Fitting a nanobody to a LytR/AlgR family response regulator

An aspartate sits where a loop of the target runs into a strand, with leucines on one side and charged helices on the other. This site belongs to a LytR/AlgR family response regulator transcription factor from Gemmiger, and the binder is a 112-residue nanobody.

Target sequence: MQRLILYTPLADESRRLQQAVRSRMAAAGDEELQYLSFADAEAAAREIQTNGATLIGWDVSTEAARRALLPARAVCRSAFLLAIAERDTSPLLFLTPGIGPDSLVLRPVEKGEAERAAAEMAAELFRQAADDRRSFVIHSREGNRTVLYSSIYYFEARGRKIYLRLENQEIGFAGTLEQLETRLPPNFRRTHRSFVVNTDKIDRVLLTENTVVLWNGLSVPLSRSYKKEIKELPYG

Starting nanobody: EVQLVESGGGLVQAGGSLRLSCVASGITSPSYWMAWYRQPPGNERDWVATIISGGTFYADSVKGRFTVSRDNAKNTLYLQMNSLEPEDTATYYCWDRRNQIWGQGTLVTVSS

Structure prediction before any mutation:
């Protein structure tokens, strides 16, 4: 769940910013966003540390508020941070690596500035969602490996592992096809108890030969129980 | 890979002007906060100017003489430096908050 954590002691400011983001989200698409507003910086910081944040709005005008933010920021450095500041707040106090704002609104927070900030927040949220939708993440001891879905030909189950097939290589990882299917985009379809195929990669389906031929020349099996579903897919 | 490449440095007489550029490549998301820093010979790196959505900010030593700007279509950050003084002699670096990277630097020498 995408999350907006908004800390400001000013209720009017909180309402204006939240309403601007809601309006932009409603106009832009179908991404869901949970809204959490706080008048207390420590409470907002605990929420971030406990459950994370995708978007943050934070009043950086006081030292106490800036100090409360630091440990929360450390656990979500990739979150988009909107700093809300008084015009006389020295920028050296909040334009720091520890806080790391992405955007700034100076008080008084007028409608136009709230709308600008909301547009940036929404754009970032949709960009991150699109990136997540475009890539499959493989977790390993050496770190995560990210692979574009458009590069994947198929997944094959062999024993207790799954092998992801790219043009010229395979990547193995622990898992089952049943678990994998719930995570994959709809263009990935089961053709066999051991195969899930990227239907965007299908060249042709050889029904009498129980075979799916892919554009790179590879073939994967097509079992009888899956023939109807695969036959009805649009190709090329 | 994300890279920042500075250019525009050189030798200039006191009172002169230079315009530095920092071109960002390999980025997939906007850089909302970018900054210029400088490192004078034999000294530590000092903050010069910041551009962020919603504002620009300058160190006291350069206010009124330097202007930071950017062209988002070209992914380029600029630093216009006017009324240069010998104390402005330094290697100038750009920095990008989103990707947490520095450029390689460009040397500015201001002769008296």
């Amino acid at each position: 769940m995408q999350r907006l954590i908004l800390y400001t002691p000013l209720a009017d400011e909180s309402r204006r910013l939240q309403q601007a983001v809601r309006s932009r989200m409603a106009a832009a698409g179908d991404e869901e966003l949970q809204y959490l507003s706080f008048a207390d910086a420590e409470a907002a910081a605990r929420e971030i540390q406990t459950n994370g944040a995708t978007l943050i709005g934070w009043d950086v005008s006081t030292e106490a508020a800036r100090r409360a933010l630091l440990p929360a920021r450390a656990v979500c450095r990739s979150a988009f941070l909107l700093a809300i500041a008084e015009r006389d707040t020295s920028p050296l106090l909040f334009l720091t690596p520890g806080i790391g704002p992405d955007s700034l609104v100076l008080r008084p927070v007028e409608k136009g500035e709230a709308e600008r900030a909301a547009a940036e927040m929404a754009a970032e949220l949709f960009r991150q969602a699109a990136d997540d939708r475009r890539s499959f993440v493989i977790h390993s001891r050496e770190g995560n490996r990210t692979v574009l879905y458009s590069s994947i030909y198929y997944f094959e189950a062999r024993g207790r592992k799954i092998y992801l097939r790219l043009e010229n290589q395979e990547i193995g990882f622990a898992g089952t096809l049943e678990q994998l299917e719930t995570r994959l985009p709809p263009n990935f379809r089961r053709t066999h108890r051991s195969f899930v195929v990227n239907t965007d990669k299908i060249d042709r389906v050889l029904l009498t030969e129980n075979t799916v031929v892919l554009w790179n020349g590879l073939s994967v099996p097509l079992s009888r129980s899956y023939k109807k579903e695969i036959k009805e897919l649009p190709y090329g | 890979e994300v890279q920042l490449v500075e250019s525009g440095g050189g030798l200039v007489q006191a009172g002169g002007s230079l315009r530095l550029s920092c071109v960002a490549s390999g980025i997939t998301s906007p850089s909302y906060w970018m900054a210029w820093y400088r490192q004078p010979p034999g000294n530590e790196r000092d903050w010069v100017a910041t551009i962020i959505s919603g504002g620009t900010f300058y160190a006291d030593s350069v206010k009124g003489r330097f202007t930071v700007s950017r062209d988002n279509a070209k992914n380029t950050l600029y630093l216009q430096m006017n009324s240069l003084e010998p104390e402005d002699t330094a290697t100038y670096y750009c920095w990008d908050r989103r990707n947490q990277i520095w450029g390689q630097g460009t040397l500015v020498t201001v002769s008296s």

Every structure and outcome here comes from computation, and no affinity has been measured. Numbering runs sequentially along each chain, without an antibody scheme. Each step mutates the best nanobody so far, called the reference.

The aspartate is target D102. In the starting model, binder R98 forms salt bridges with it and with target E124, while binder I52 lies along target P101 to L104.

The first step examines G55R in CDR2, and the predicted result is a gain in binding. The glycine has no steady contact, whereas the arginine rests on target L104 and L106 and forms a salt bridge with E113. Its long chain and charged tip apparently outweigh the nearby positive charges of target R87 and R116. G55R is kept.

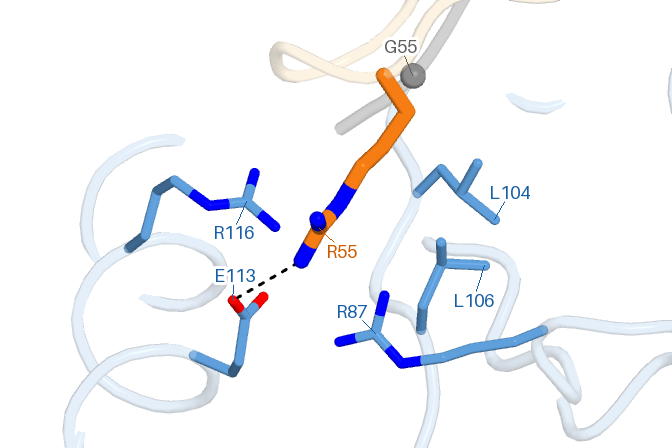
G55R beside target R87, L104, L106, E113 and R116, with the old side chain gray, the new one orange and the target blue. Dashes in these pictures mark polar contacts in a single prediction; some don't hold up in repeat predictions, and the text doesn't count them.

With S29Y in CDR1 and Q100E in CDR3, predicted affinity rises. The tyrosine retains the serine's contact with target R127 and extends to hydrogen-bond with D131. Binder position 100 has no steady contact before or after. The tyrosine is the more visible explanation, but the mutations are not separated, and both enter the reference.

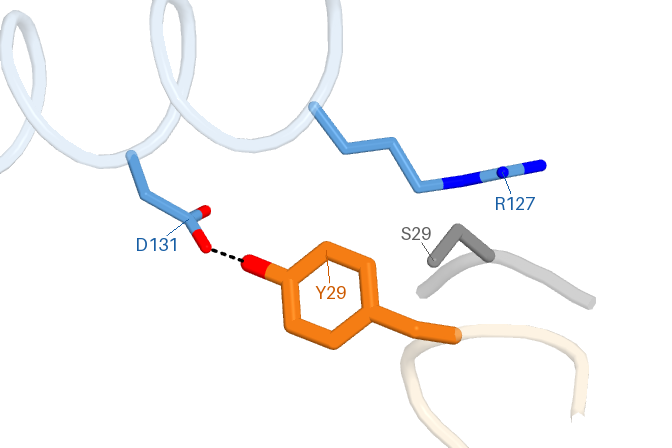
S29Y with target R127 and D131.

With N99R installed in CDR3, the nanobody is predicted to be an inferior binder. Neither side chain steadily touches the target. The salt bridge to target D102 passes from binder R97 to R98, suggesting an indirect effect on the loop, but the contacts offer no clear cause. The mutation is dropped.

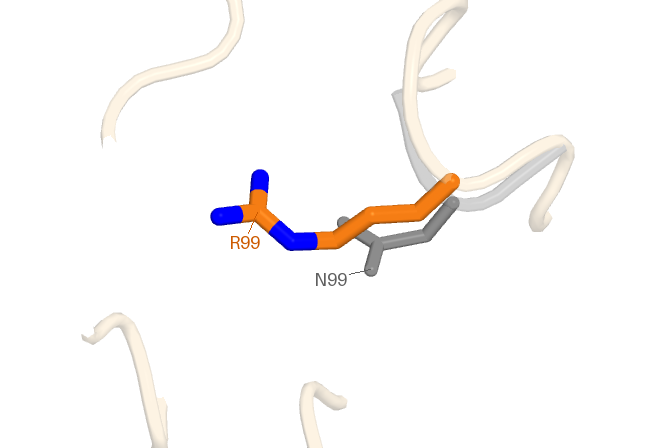
N99R, with no target residue near enough to draw.

Relative to the reference, G54I in CDR2 weakens the modelled interaction. The isoleucine reaches target R116, where glycine had no steady contact, but neighboring binder S53 loses its packing and backbone hydrogen bond to target L104. That trade may be unfavorable here, and the reference stands.

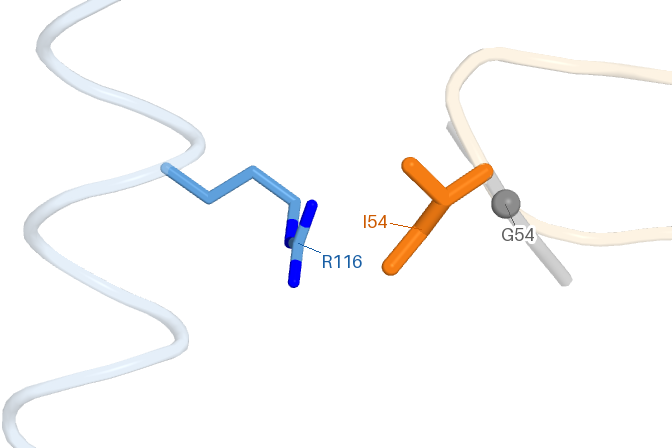
G54I against target R116.

Y29H probably costs affinity, according to the prediction. Histidine still lies against target R127 but gives up the packing and hydrogen bond with D131, presumably because it is shorter. Tyrosine stays.

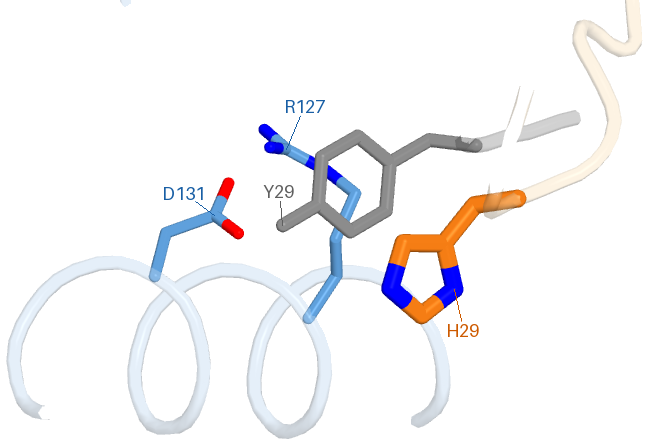
Y29H near target R127 and D131.

For F57E in CDR2, the computed result is a large loss in binding. The phenylalanine covers target P91 and L104, while the glutamate keeps only P91. Placing a charge on this nonpolar patch is likely costly, and binder R97 also loses its bonds to target P101 and D102. Phenylalanine is retained.

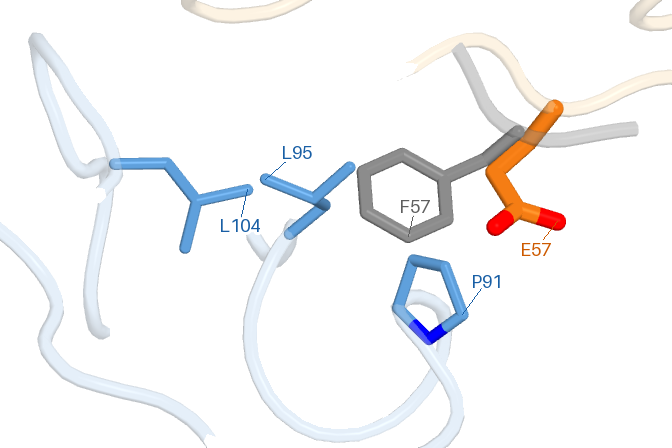
F57E among target P91, L95 and L104.

For W33M in CDR1, predicted affinity rises. The tryptophan lies over target L95, G100 and P101, whereas the methionine touches D102. Binder I52 now reaches L95 and P101, so the slimmer, flexible side chain may let its neighbor settle in. W33M joins the reference.

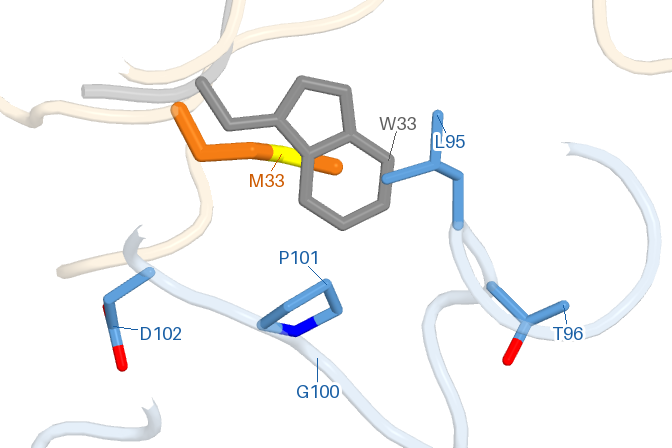
W33M with target L95, T96, G100, P101 and D102.

With I52W installed in CDR2, the nanobody is expected to be a far poorer binder. The isoleucine nestles against target L95 and P101 to L104, but the tryptophan variant cannot be placed reliably. The ring may be too large for this space, and the mutation is discarded.

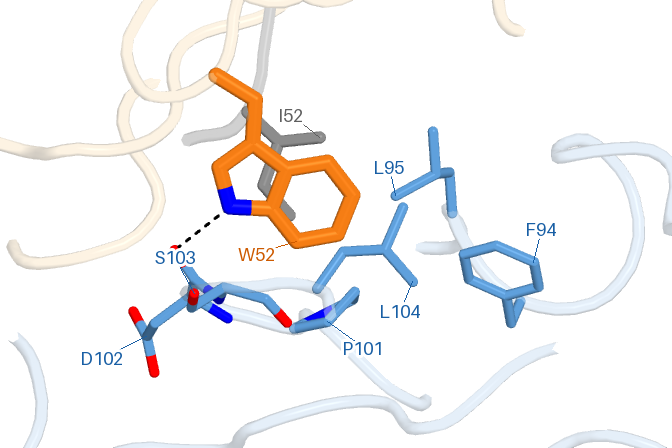
I52W with target F94, L95 and P101 to L104.

S53P in CDR2 makes the predicted interaction weaker. The serine hydrogen-bonds to target S103 and E120, while proline only grazes E120. Proline has neither a hydroxyl nor a backbone NH to donate, which plausibly explains the loss. Serine remains.

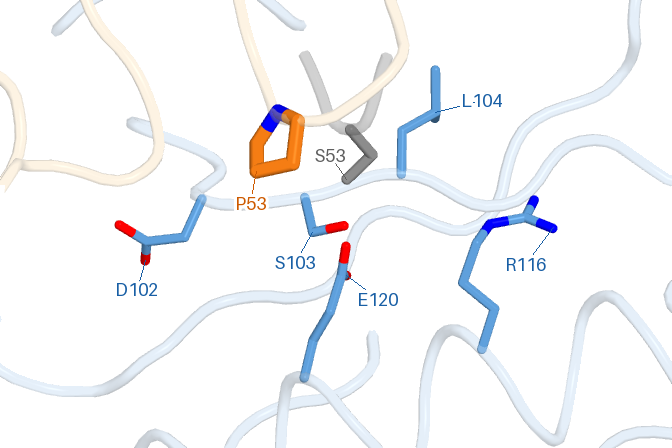
S53P near target S103, R116 and E120.

The prediction for I52Y with R97W in CDR3 is a large loss in affinity. The pair removes both the snug isoleucine and an arginine that bonds to target D102 and the backbone of R77. No dependable binding arrangement emerges, so the blame cannot be divided. Neither mutation is kept.

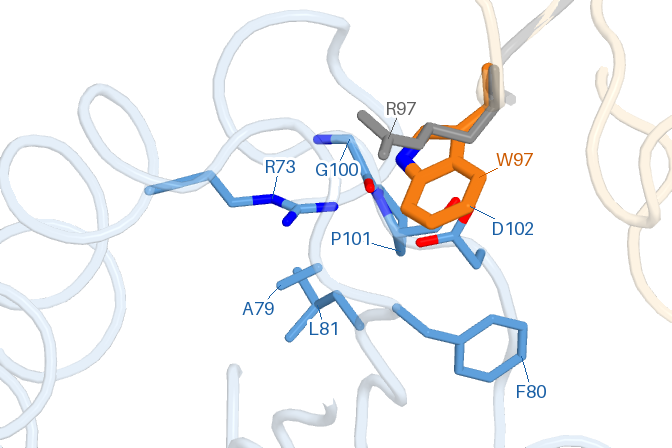
R97W laid onto the earlier design's pose, near target R73, F80, P101 and D102.

Binding is next examined for Y29R, Y32K and R97M together, and the predicted result is far below the reference. The nanobody docks differently. Its residue 29 leaves target R127 for L233 and Y235, residue 32 loses F80 and E120, and residue 97 exchanges the D102 salt bridge for packing on L95 and T96. Removing several anchors at once probably undoes the original fit, and all three mutations are dropped.

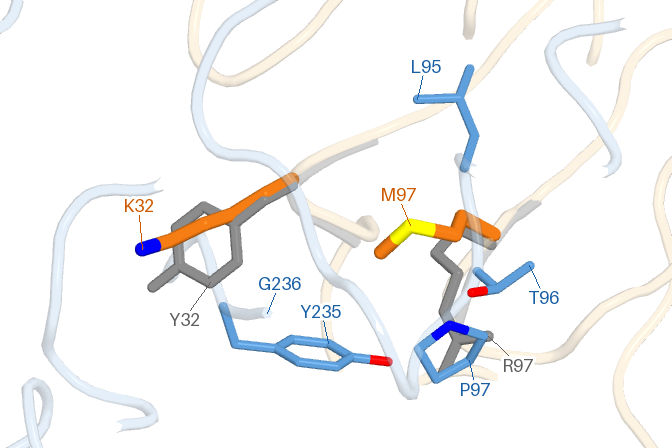
R97M and Y32K, with the old binder laid onto the new pose, near target L95, T96, P97 and Y235.

For Y32L, G54I and N99R combined, predicted affinity rises. The leucine preserves the tyrosine's packing on target F80 and E120, the isoleucine adds contact with R116, and the arginine has no steady partner. Binder R98 gains a salt bridge to target D102 and hydrogen bonds to the backbone of S78 and A79. G54I and N99R each lost ground alone on an earlier reference, so their effects may depend on context, or Y32L may compensate for them. All three are carried forward.

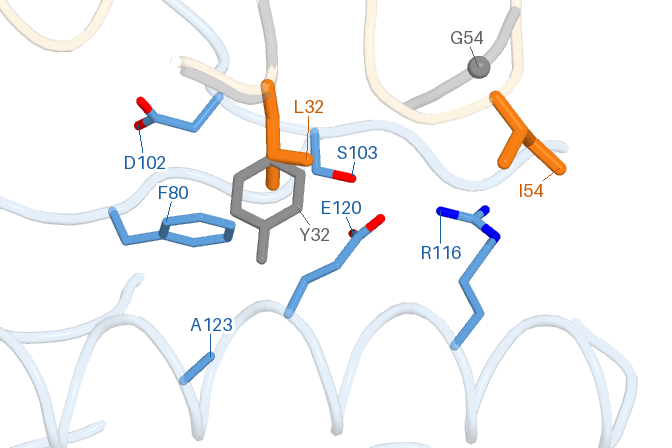
Y32L and G54I with target F80, D102, R116 and E120.

With R55L installed, the nanobody is predicted to be a roughly equivalent binder. Leucine gives up the salt bridge to target E113, but packs on L104 as well as L106 and brings no charge near R87 and R116. These effects may cancel. The reference keeps arginine.

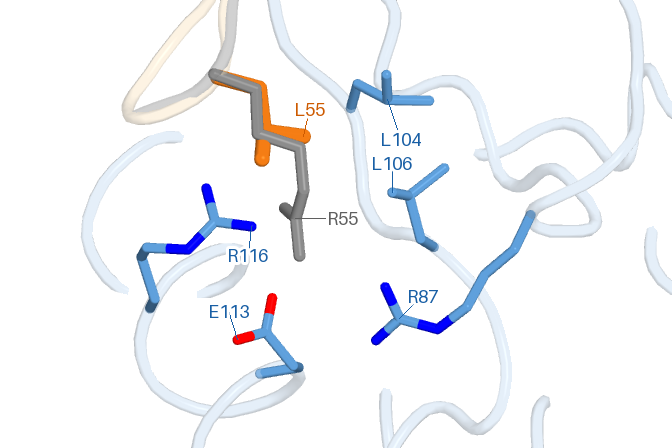
R55L with target R87, L104, L106, E113 and R116.

I52F with W95S in CDR3 makes the modelled interaction much weaker. The phenylalanine keeps the isoleucine's partners and adds target L95, while the serine loses the tryptophan's contact with target P97. The nanobody shifts, and its Y29 and L32 lose their contacts with target R127, F80 and E120. Either mutation could be responsible, and neither is kept.

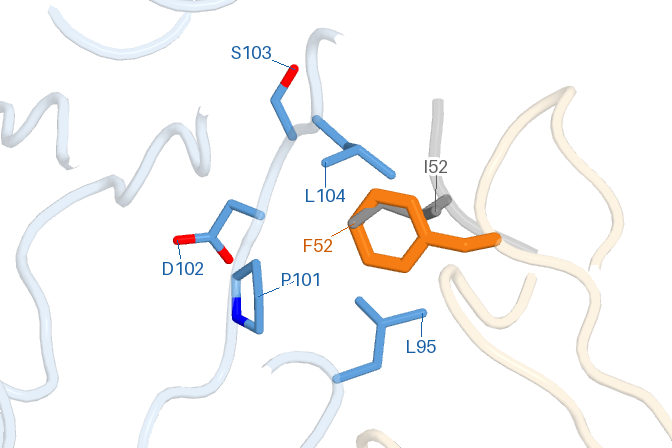
I52F against target L95 and P101 to L104.

The best design therefore carries S29Y, Y32L, W33M, G54I, G55R, N99R and Q100E. It is predicted to bind far better than the starting nanobody, with a confidently modelled interface.

Final nanobody: EVQLVESGGGLVQAGGSLRLSCVASGITYPSLMMAWYRQPPGNERDWVATIISIRTFYADSVKGRFTVSRDNAKNTLYLQMNSLEPEDTATYYCWDRRREIWGQGTLVTVSS

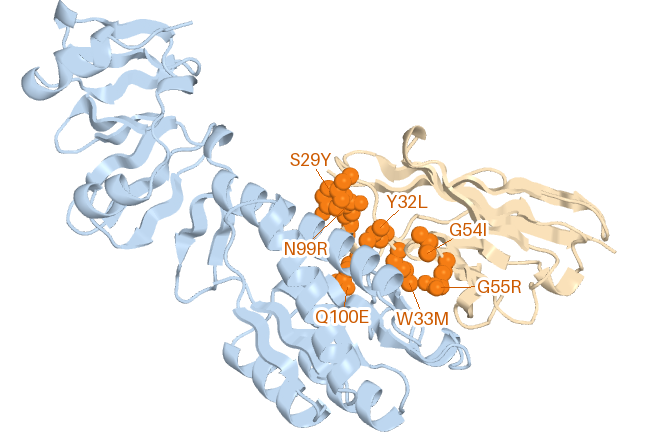
The final complex, with the target pale blue, the binder pale orange and side chains that differ from the start as orange spheres.

The predictions favor a nonpolar center of moderate bulk. Binder I52 fits against target P101 to L104, F57 covers P91, L95 and L104, and W95 rests on P97. Methionine is preferred to tryptophan at binder position 33, and leucine at 32 suffices to cover target F80.

Around this center, the favored design supplies polar partners: arginines at 97 and 98 for target D102 and nearby backbone, and serine at 53 for target E120. At the edges, tyrosine is preferred to histidine at 29, beside target R127, while either arginine or leucine at 55 can reach target L106.

The predictions disfavor glutamate at 57, proline at 53 and tryptophan at 52. Every variant with an aromatic residue at 52 or without arginine at 97 fares far worse, although most of these carry other mutations too.